# Substitutions in a nanobody against a Gordonia peptidase

The starting design is a 123-residue nanobody that sits against a peptidase from Gordonia, using CDR2, CDR3 and parts of CDR1 and the framework. Every structure and outcome here is a prediction, with no experimental measurement behind it.

Target: MKIPRAVAHANKVVTNPIQGLWAGRIAPWAVVEHVGRKSNKSYSTPVLAFVDDDRISIVLPYGTDADWVRNVLAAGRFTLVRGGKRLDVAGARVLPSDSPDVVKSARIPAMVADSVLYGRIA

Starting nanobody: QVQLQESGGGLVQAGGSLRLSCTTSGLTSSIYLLSWFRQAPGEEREFVGAILVAKGRTDYADSVKGRFTISRDNAKNTFYLQMNSLKTEDTAVYYCAAVVDFMNIFLGRPDYWGQGTQVTVSS

Backbone model:
């Protein structure tokens, strides 16, 4: 299923956290920094990241075939830049969106996609 | 532009069942997510469950998973909360709430709320 146009305008989202009613705070737009598998160059990809404690979920509405996802899975780690802070994330793996390991704040948003990228802040 | 009306609340003994209805009117084709919340006296409003309308996917709070089911009448603008194996701690005012702005799924903020219906579970 393709994402509605409203999600394509996600860069309108204010940088300040908003208290959500289905558990916890919604992270603002974040950036995944990753290294190309072939080029060894650094790349930056904007994402919506949901964080509970040391756990991270990134909803993958375009699936797992995107280059940034493949780069992150190959490395097993990435840097998440969020609210001006750099978070070192380890244990990168793909979960089904109905997995009990999807962070609580992402459970409802994850319903719009088949997969979530999971990781833990090191 | 969306109106929500809960009904079906009442008094029920523990172990019993009750079905709540959320009748929707207005621009109901714009509803992306329909959710249920509850609030006991002196408590904060608590998420119960939600249905993503287009796909029929549901999710529930852990405290009610396996006992509560959200469904929809195909022919009507009505959503249901079937509550089975009721416990005294399920006593609360139950609210339905709708998300019509797709982005608010990610922000965790319903756009419209009903007025609530009281459910009382006696021992």
């Amino acid at each position: 299923m393709k994402i509605p146009r409203a999600v394509a305008h996600a860069n309108k989202v204010v940088t300040n956290p908003i208290q959500g009613l289905w558990a916890g705070r919604i992270a603002p737009w974040a950036v995944v920094e990753h290294v190309g598998r072939k080029s060894n160059k650094s790349y930056s990809t904007p994402v919506l990241a949901f964080v509970d404690d040391d756990r991270i979920s990134i909803v993958l509405p375009y699936g797992t075939d995107a280059d940034w996802v493949r780069n992150v899975l190959a490395a097993g780690r990435f840097t998440l830049v969020r609210g001006g802070k750099r978070l070192d994330v380890a244990g990168a793996r793909v979960l089904p969106s109905d997995s009990p390991d999807v962070v609580k704040s992402a459970r409802i948003p994850a319903m719009v996609a088949d997969s979530v990228l999971y990781g833990r802040i090191a | 532009q969306v109106q929500l009306q809960e009904s079906g609340g009442g008094l029920v003994q523990a172990g019993g069942s009750l079905r709540l209805s959320c009748t929707t009117s207005g621009l109901t084709s714009s509803i992306y997510l329909l959710s249920w919340f509850r609030q006991a006296p002196g408590e904060e409003r608590e998420f119960v469950g939600a249905i993503l309308v287009a796909k029929g996917r549901t999710d529930y709070a852990d405290s009610v998973k396996g006992r509560f089911t959200i469904s929809r009448d195909n022919a009507k603008n009505t959503f249901y909360l079937q509550m089975n194996s009721l416990k005294t701690e399920d006593t609360a005012v139950y609210y339905c709430a709708a998300v019509v702005d797709f982005m608010n799924i990610f922000l965790g903020r319903p756009d419209y709320w009903g007025q609530g219906t009281q459910v009382t579970v006696s021992s």

Numbering runs sequentially along each chain, without an antibody scheme. In CDR3, F102 rests on target V7 and V112, and F106 on target L48, F50, P109 and V112. In CDR2, R57 and D59 form salt bridges with target D114 and R107, respectively. Binder F37 and P110 cover target L21 and W22.

Each trial alters the template, meaning the best design so far, and is compared with it.

## Trial 1: F102L, I105S, F106L

What do these substitutions do to affinity for the target?

Result: They lower predicted affinity sharply, and the template stays. Both phenylalanines lie on hydrophobic target surface, while binder I105 touches target I108. The variant cannot be placed reliably. Smaller leucines and a polar serine plausibly cover this surface poorly, but their effects cannot be separated.

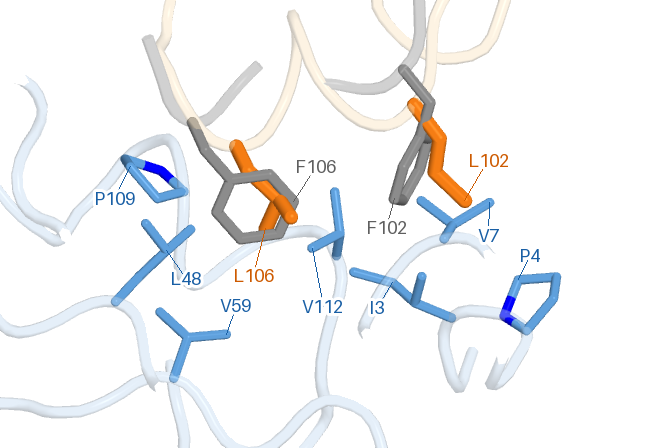
F106L and F102L near target V7, L48, P109 and V112, with old side chains gray, new ones orange and target residues blue. In every panel, a dashed line is a polar contact in that particular model; the description keeps to bonds found in a majority of the models.

## Trial 2: T58I, F102V, G108S

Would these substitutions likely compromise the binder's hold?

Result: Yes, the predicted hold is far weaker, so they are dropped. In the template, T58 grazes target M111, F102 meets target V7 and V112, and G108 shares a backbone hydrogen bond with target L21. No dependable pose emerges. Valine may lack reach, or serine may disfavor a backbone shape that glycine allows.

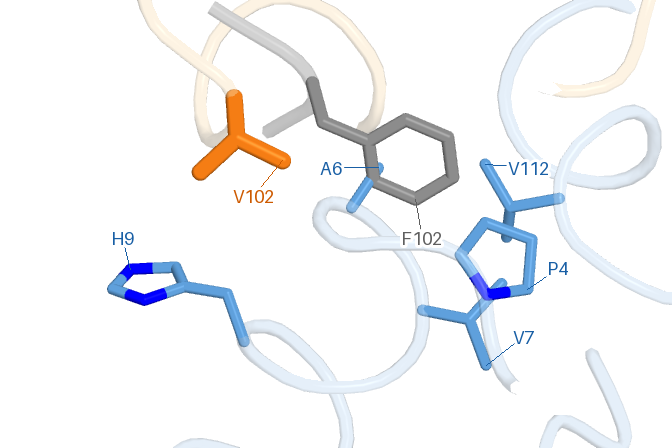
F102V beside target P4, V7 and V112.

## Trial 3: L52I, I105D, P110F

Does binding rise after these substitutions?

Result: No, predicted binding falls steeply, and the template stands. Binder L52 originally contacts target M111 and V112, and P110 contacts target L21 and W22. The new arrangement is uncertain. One possible cost is that I105D puts a charge against the nonpolar target I108.

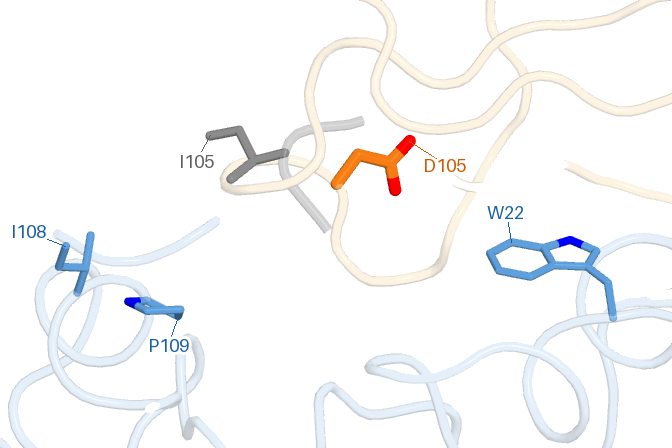
I105D beside target W22, I108 and P109.

## Trial 4: I105Y, F106Y

Judge this variant: does binding drop?

Result: Yes, modelled binding drops greatly, and neither tyrosine is kept. No convincing pose is found. F106Y adds a hydroxyl at the hydrophobic patch around target L48 and F50, while I105Y adds bulk beside target I108. Either could spoil the fit.

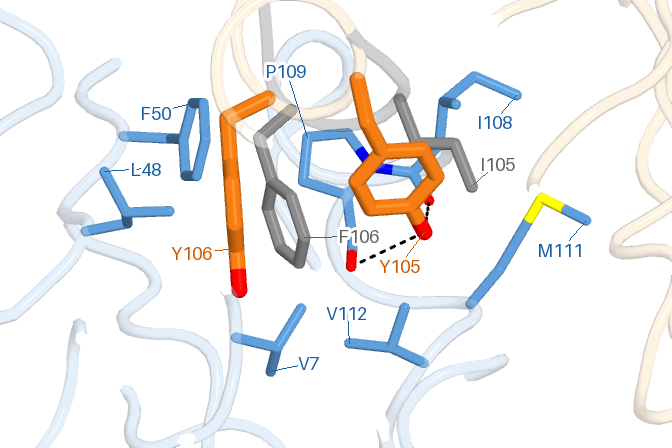
F106Y and I105Y near target L48, F50, I108 and V112.

## Trial 5: S35N

Does S35N confer improved recognition of the target?

Result: No, predicted recognition worsens severely, so serine stays. Binder S35, in CDR1, only brushes target W22, yet this substitution alone leaves the pose unresolved. That faint contact does not explain the loss; perhaps asparagine crowds its neighbors within the nanobody.

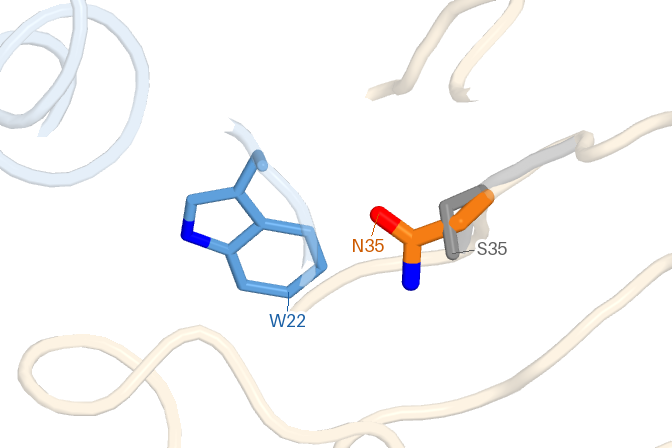
S35N near target W22, with the variant laid onto the template's pose.

## Trial 6: L52F, R57M, D59S

Is their effect on affinity positive, negative or null?

Result: Strongly negative in the prediction, leaving the template unchanged. Binder R57 pairs with target D114 and hydrogen-bonds to the backbone of target M111 and A113, while binder D59 pairs with target R107. Methionine and serine cannot form those salt bridges, and L52F may crowd target M111. Without a reliable pose, these remain candidate causes.

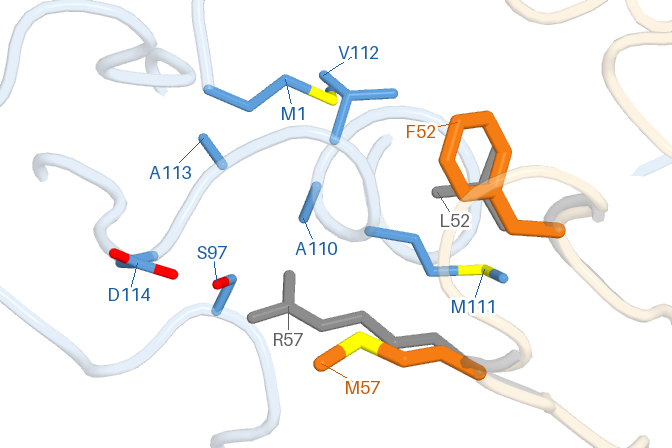
R57M and L52F near target M111, V112 and D114, overlaid on the template's pose.

## Trial 7: L33M, I105T, R109L

What do these substitutions do to affinity?

Result: They lower computed affinity greatly and are discarded. Binder L33 and I105 both lean on target I108, L33 also meets target W22, and binder R109 skims target I18, Q19 and W22. The variant has no trustworthy placement. Flexible methionine and smaller, polar threonine may loosen the packing, though the lost charge could also matter.

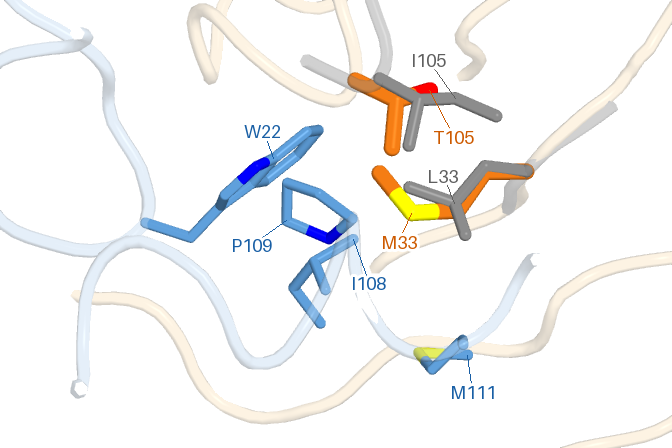
I105T and L33M near target W22 and I108, overlaid on the template's pose.

## Trial 8: S29D, L52I, L107Y

Would these substitutions likely compromise the binder's hold?

Result: Unlikely; the predicted hold tightens greatly, and this becomes the template. In CDR3, L107 touches target I18, whereas Y107 reaches target V14 as well. Binder I52 keeps target M111 but loses V112, binder I105 leaves target I108, and position 29 has no steady contact either way. The ring's wider coverage is a plausible source of the gain, although it is not tested alone.

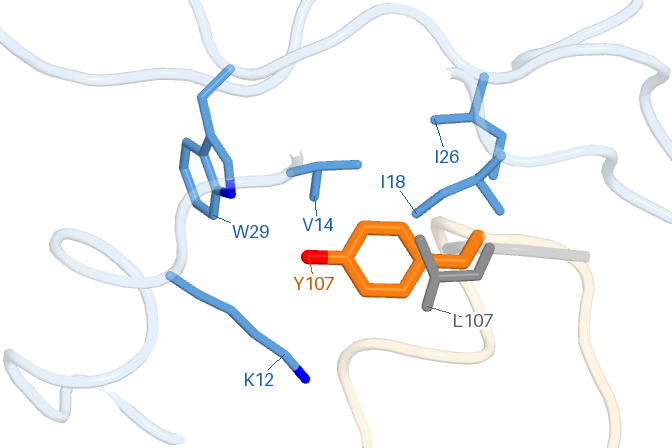
L107Y near target V14, I18 and W29.

## Trial 9: P110Y

Does binding rise after P110Y?

Result: Yes, predicted binding rises, and Y110 joins the template. The proline lies against target L21 and W22, but the tyrosine has no steady target partner. Binder F37 also leaves those residues, binder L33 trades target W22 for I108, and F102 gains contact with target V7. The benefit seems indirect, perhaps because releasing proline's backbone constraint lets CDR3 resettle.

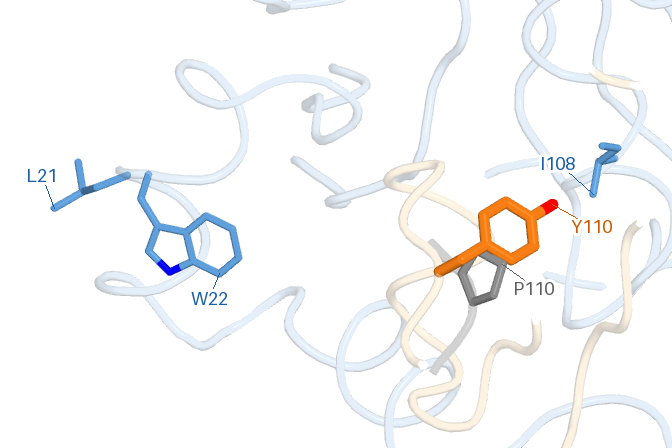
P110Y near target L21, W22 and I108.

## Trial 10: L33N, F106V

Judge this variant: does binding drop?

Result: Yes, computed binding drops sharply, and the template is retained. Binder L33 rests on target I108, and F106 spans target L48, F50, V59, P109 and V112. The variant finds no clear pose. Polar asparagine and short valine probably suit these nonpolar sites poorly, though neither can be blamed alone.

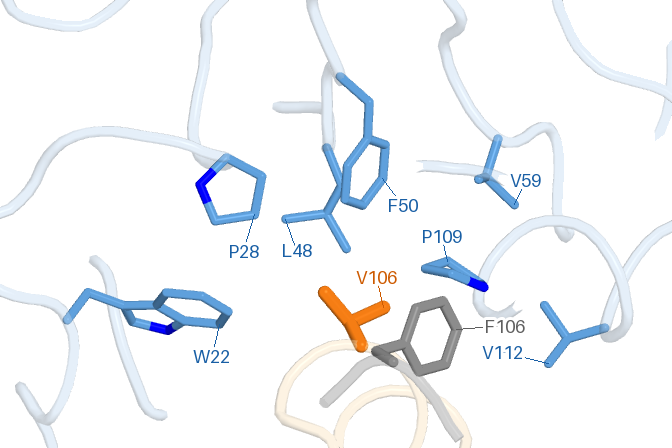
F106V near target L48, F50, V59, P109 and V112.

## Trial 11: I52L, A54S

Does this pair confer improved recognition?

Result: Yes, predicted recognition improves, and both enter the template. Binder I52 touches only target M111, while the restored leucine also reaches M1 and V112. Binder S54 merely grazes target M1, where alanine packs against it, and binder I105 regains target I108. Leucine, branching farther from the backbone, may fit better here, but serine's share is unknown.

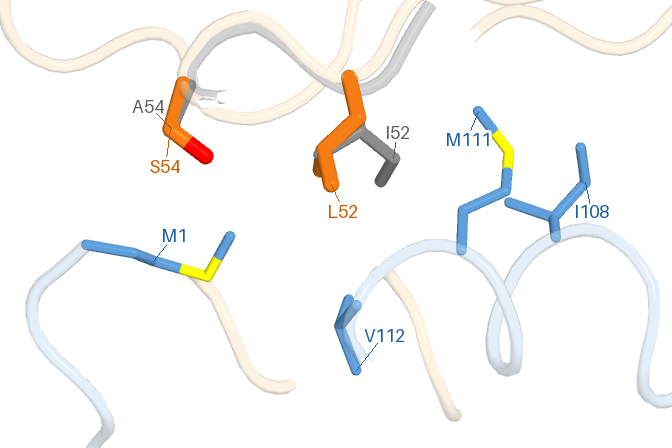
I52L and A54S near target M1, M111 and V112.

## Trial 12: D101N

Is the effect of D101N on affinity positive, negative or null?

Result: Essentially null in the prediction, so D101 stays. Neither side chain steadily contacts the target, which may be why removing this CDR3 charge matters little. Binder M103 picks up target A6 and F106 picks up target V7, without evident benefit.

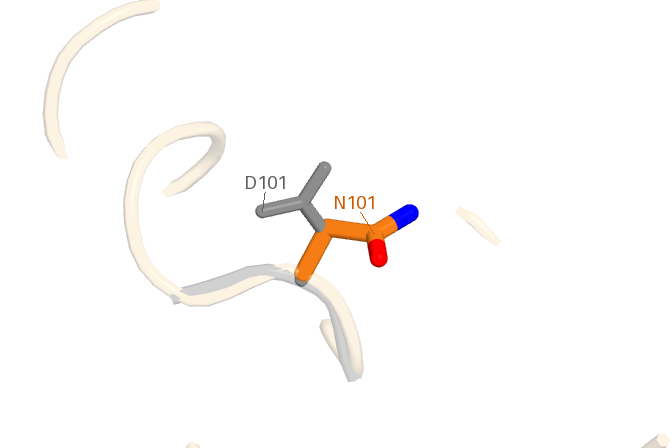
D101N, with no target residue close enough to draw.

## Trial 13: F102R

What does F102R do to affinity?

Result: It lowers predicted affinity, and phenylalanine stays. In this template the ring nestles among target M1, I3, P4, V7 and V112. Arginine holds none of them steadily, probably because its charged tip prefers water. New packing by binder Y32 on target V112, and by binder L33 and D59 on target M111, apparently fails to compensate.

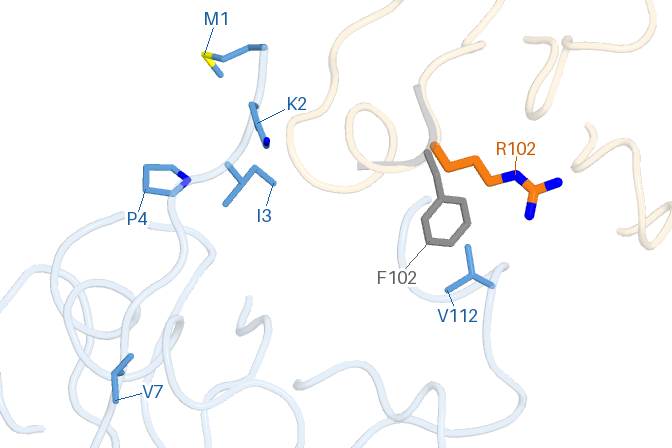
F102R near target M1, I3, P4, V7 and V112.

## Trial 14: K55L

Would K55L likely compromise the binder's hold?

Result: Unlikely; the modelled hold stays about the same, and the template keeps K55. This CDR2 lysine skims target M1 and M111 through D114, while leucine only brushes M111. Neither seems engaged enough to contribute much.

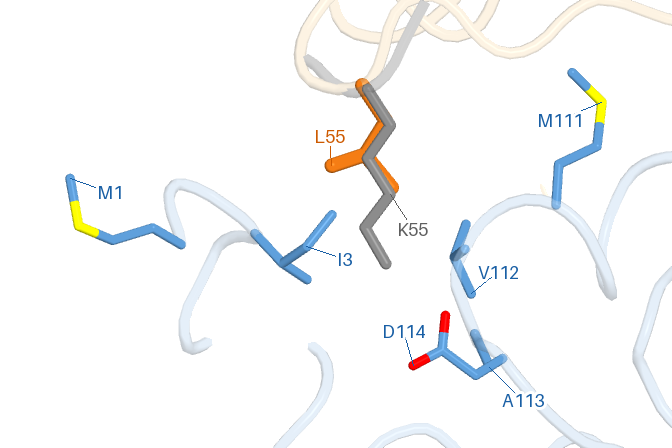
K55L near target M1, M111 and D114.

## Trial 15: S54N, D59Y

Does binding rise after these substitutions?

Result: No, predicted binding stays roughly flat, and neither is adopted. Binder position 54 still only grazes target M1. D59Y exchanges a salt bridge with target R107 for packing against target R107, I108 and M111, and binder K65 no longer sits near the like-charged R107. These gains and losses may cancel.

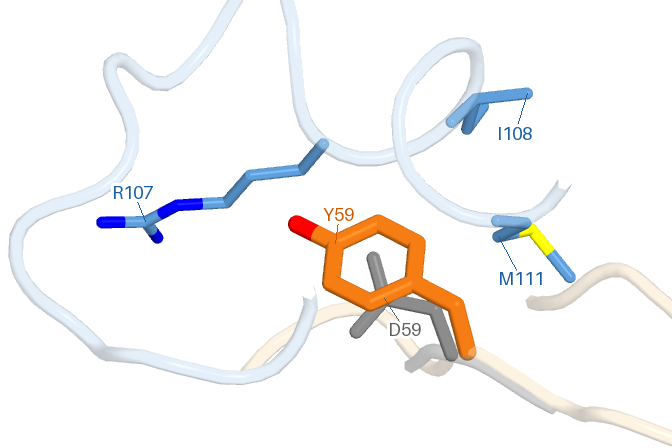
D59Y beside target R107, I108 and M111.

## Trial 16: K55R, F102S

Judge this variant: does binding drop?

Result: Yes, predicted binding drops, and the template stands. Unlike the loosely placed lysine, R55 rests on target M1, hydrogen-bonds to the backbone of target M111 and V112, and pairs with target D114. Binder S102, however, retains only target P4. As with F102R, losing the ring probably outweighs contacts gained elsewhere.

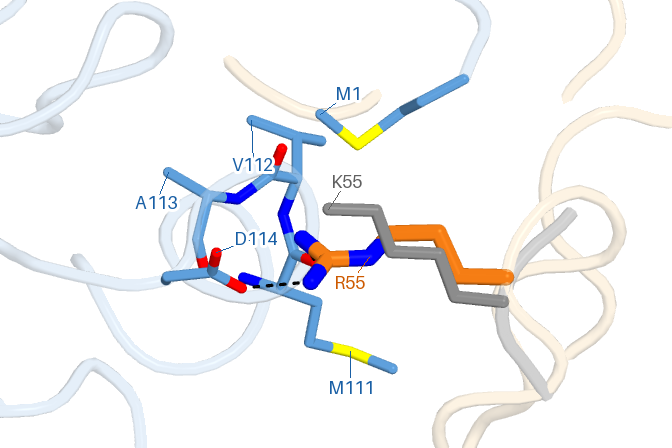
K55R near target M1, M111, V112 and D114.

## The final design

The best design comes from trial 11 and is predicted to bind far better than the start, with a confidently modelled interface. It carries S29D, A54S, L107Y and P110Y.

Final nanobody: QVQLQESGGGLVQAGGSLRLSCTTSGLTDSIYLLSWFRQAPGEEREFVGAILVSKGRTDYADSVKGRFTISRDNAKNTFYLQMNSLKTEDTAVYYCAAVVDFMNIFYGRYDYWGQGTQVTVSS

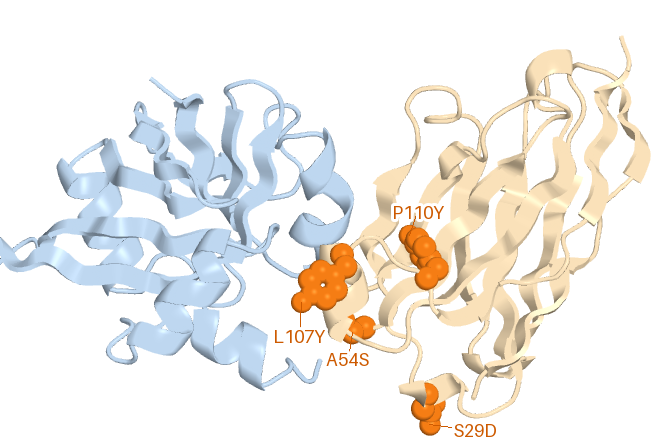
The final complex, with the target pale blue, the binder pale orange and side chains that differ from the start as orange spheres.

## What this target wants

The predictions favor a hydrophobic CDR3. Binder F102 covers the target's N-terminal residues and V112, while F106 sits on target L48, F50, P109 and V112. Binder M103 meets target W29 and L48, and Y107 ends up against target P28, hydrogen-bonded to W29. Nonpolar binder L33, F47 and I105 surround target I108. At binder position 110, tyrosine is favored over proline, despite giving up packing on target L21 and W22.

In CDR2, the favored design has L52 against target M1, M111 and V112, with R57 and D59 meeting the opposite charges of target D114 and R107. Tyrosine also appears tolerated at binder position 59, as do leucine at 55 and asparagine at 101.

The predictions argue against asparagine at binder position 35 and charged or small polar residues at 102. Every variant altering binder L33, R57, I105 or F106 also fares far worse, though always alongside other substitutions. Preserving the hydrophobic core appears to matter more than adding contacts at its edge.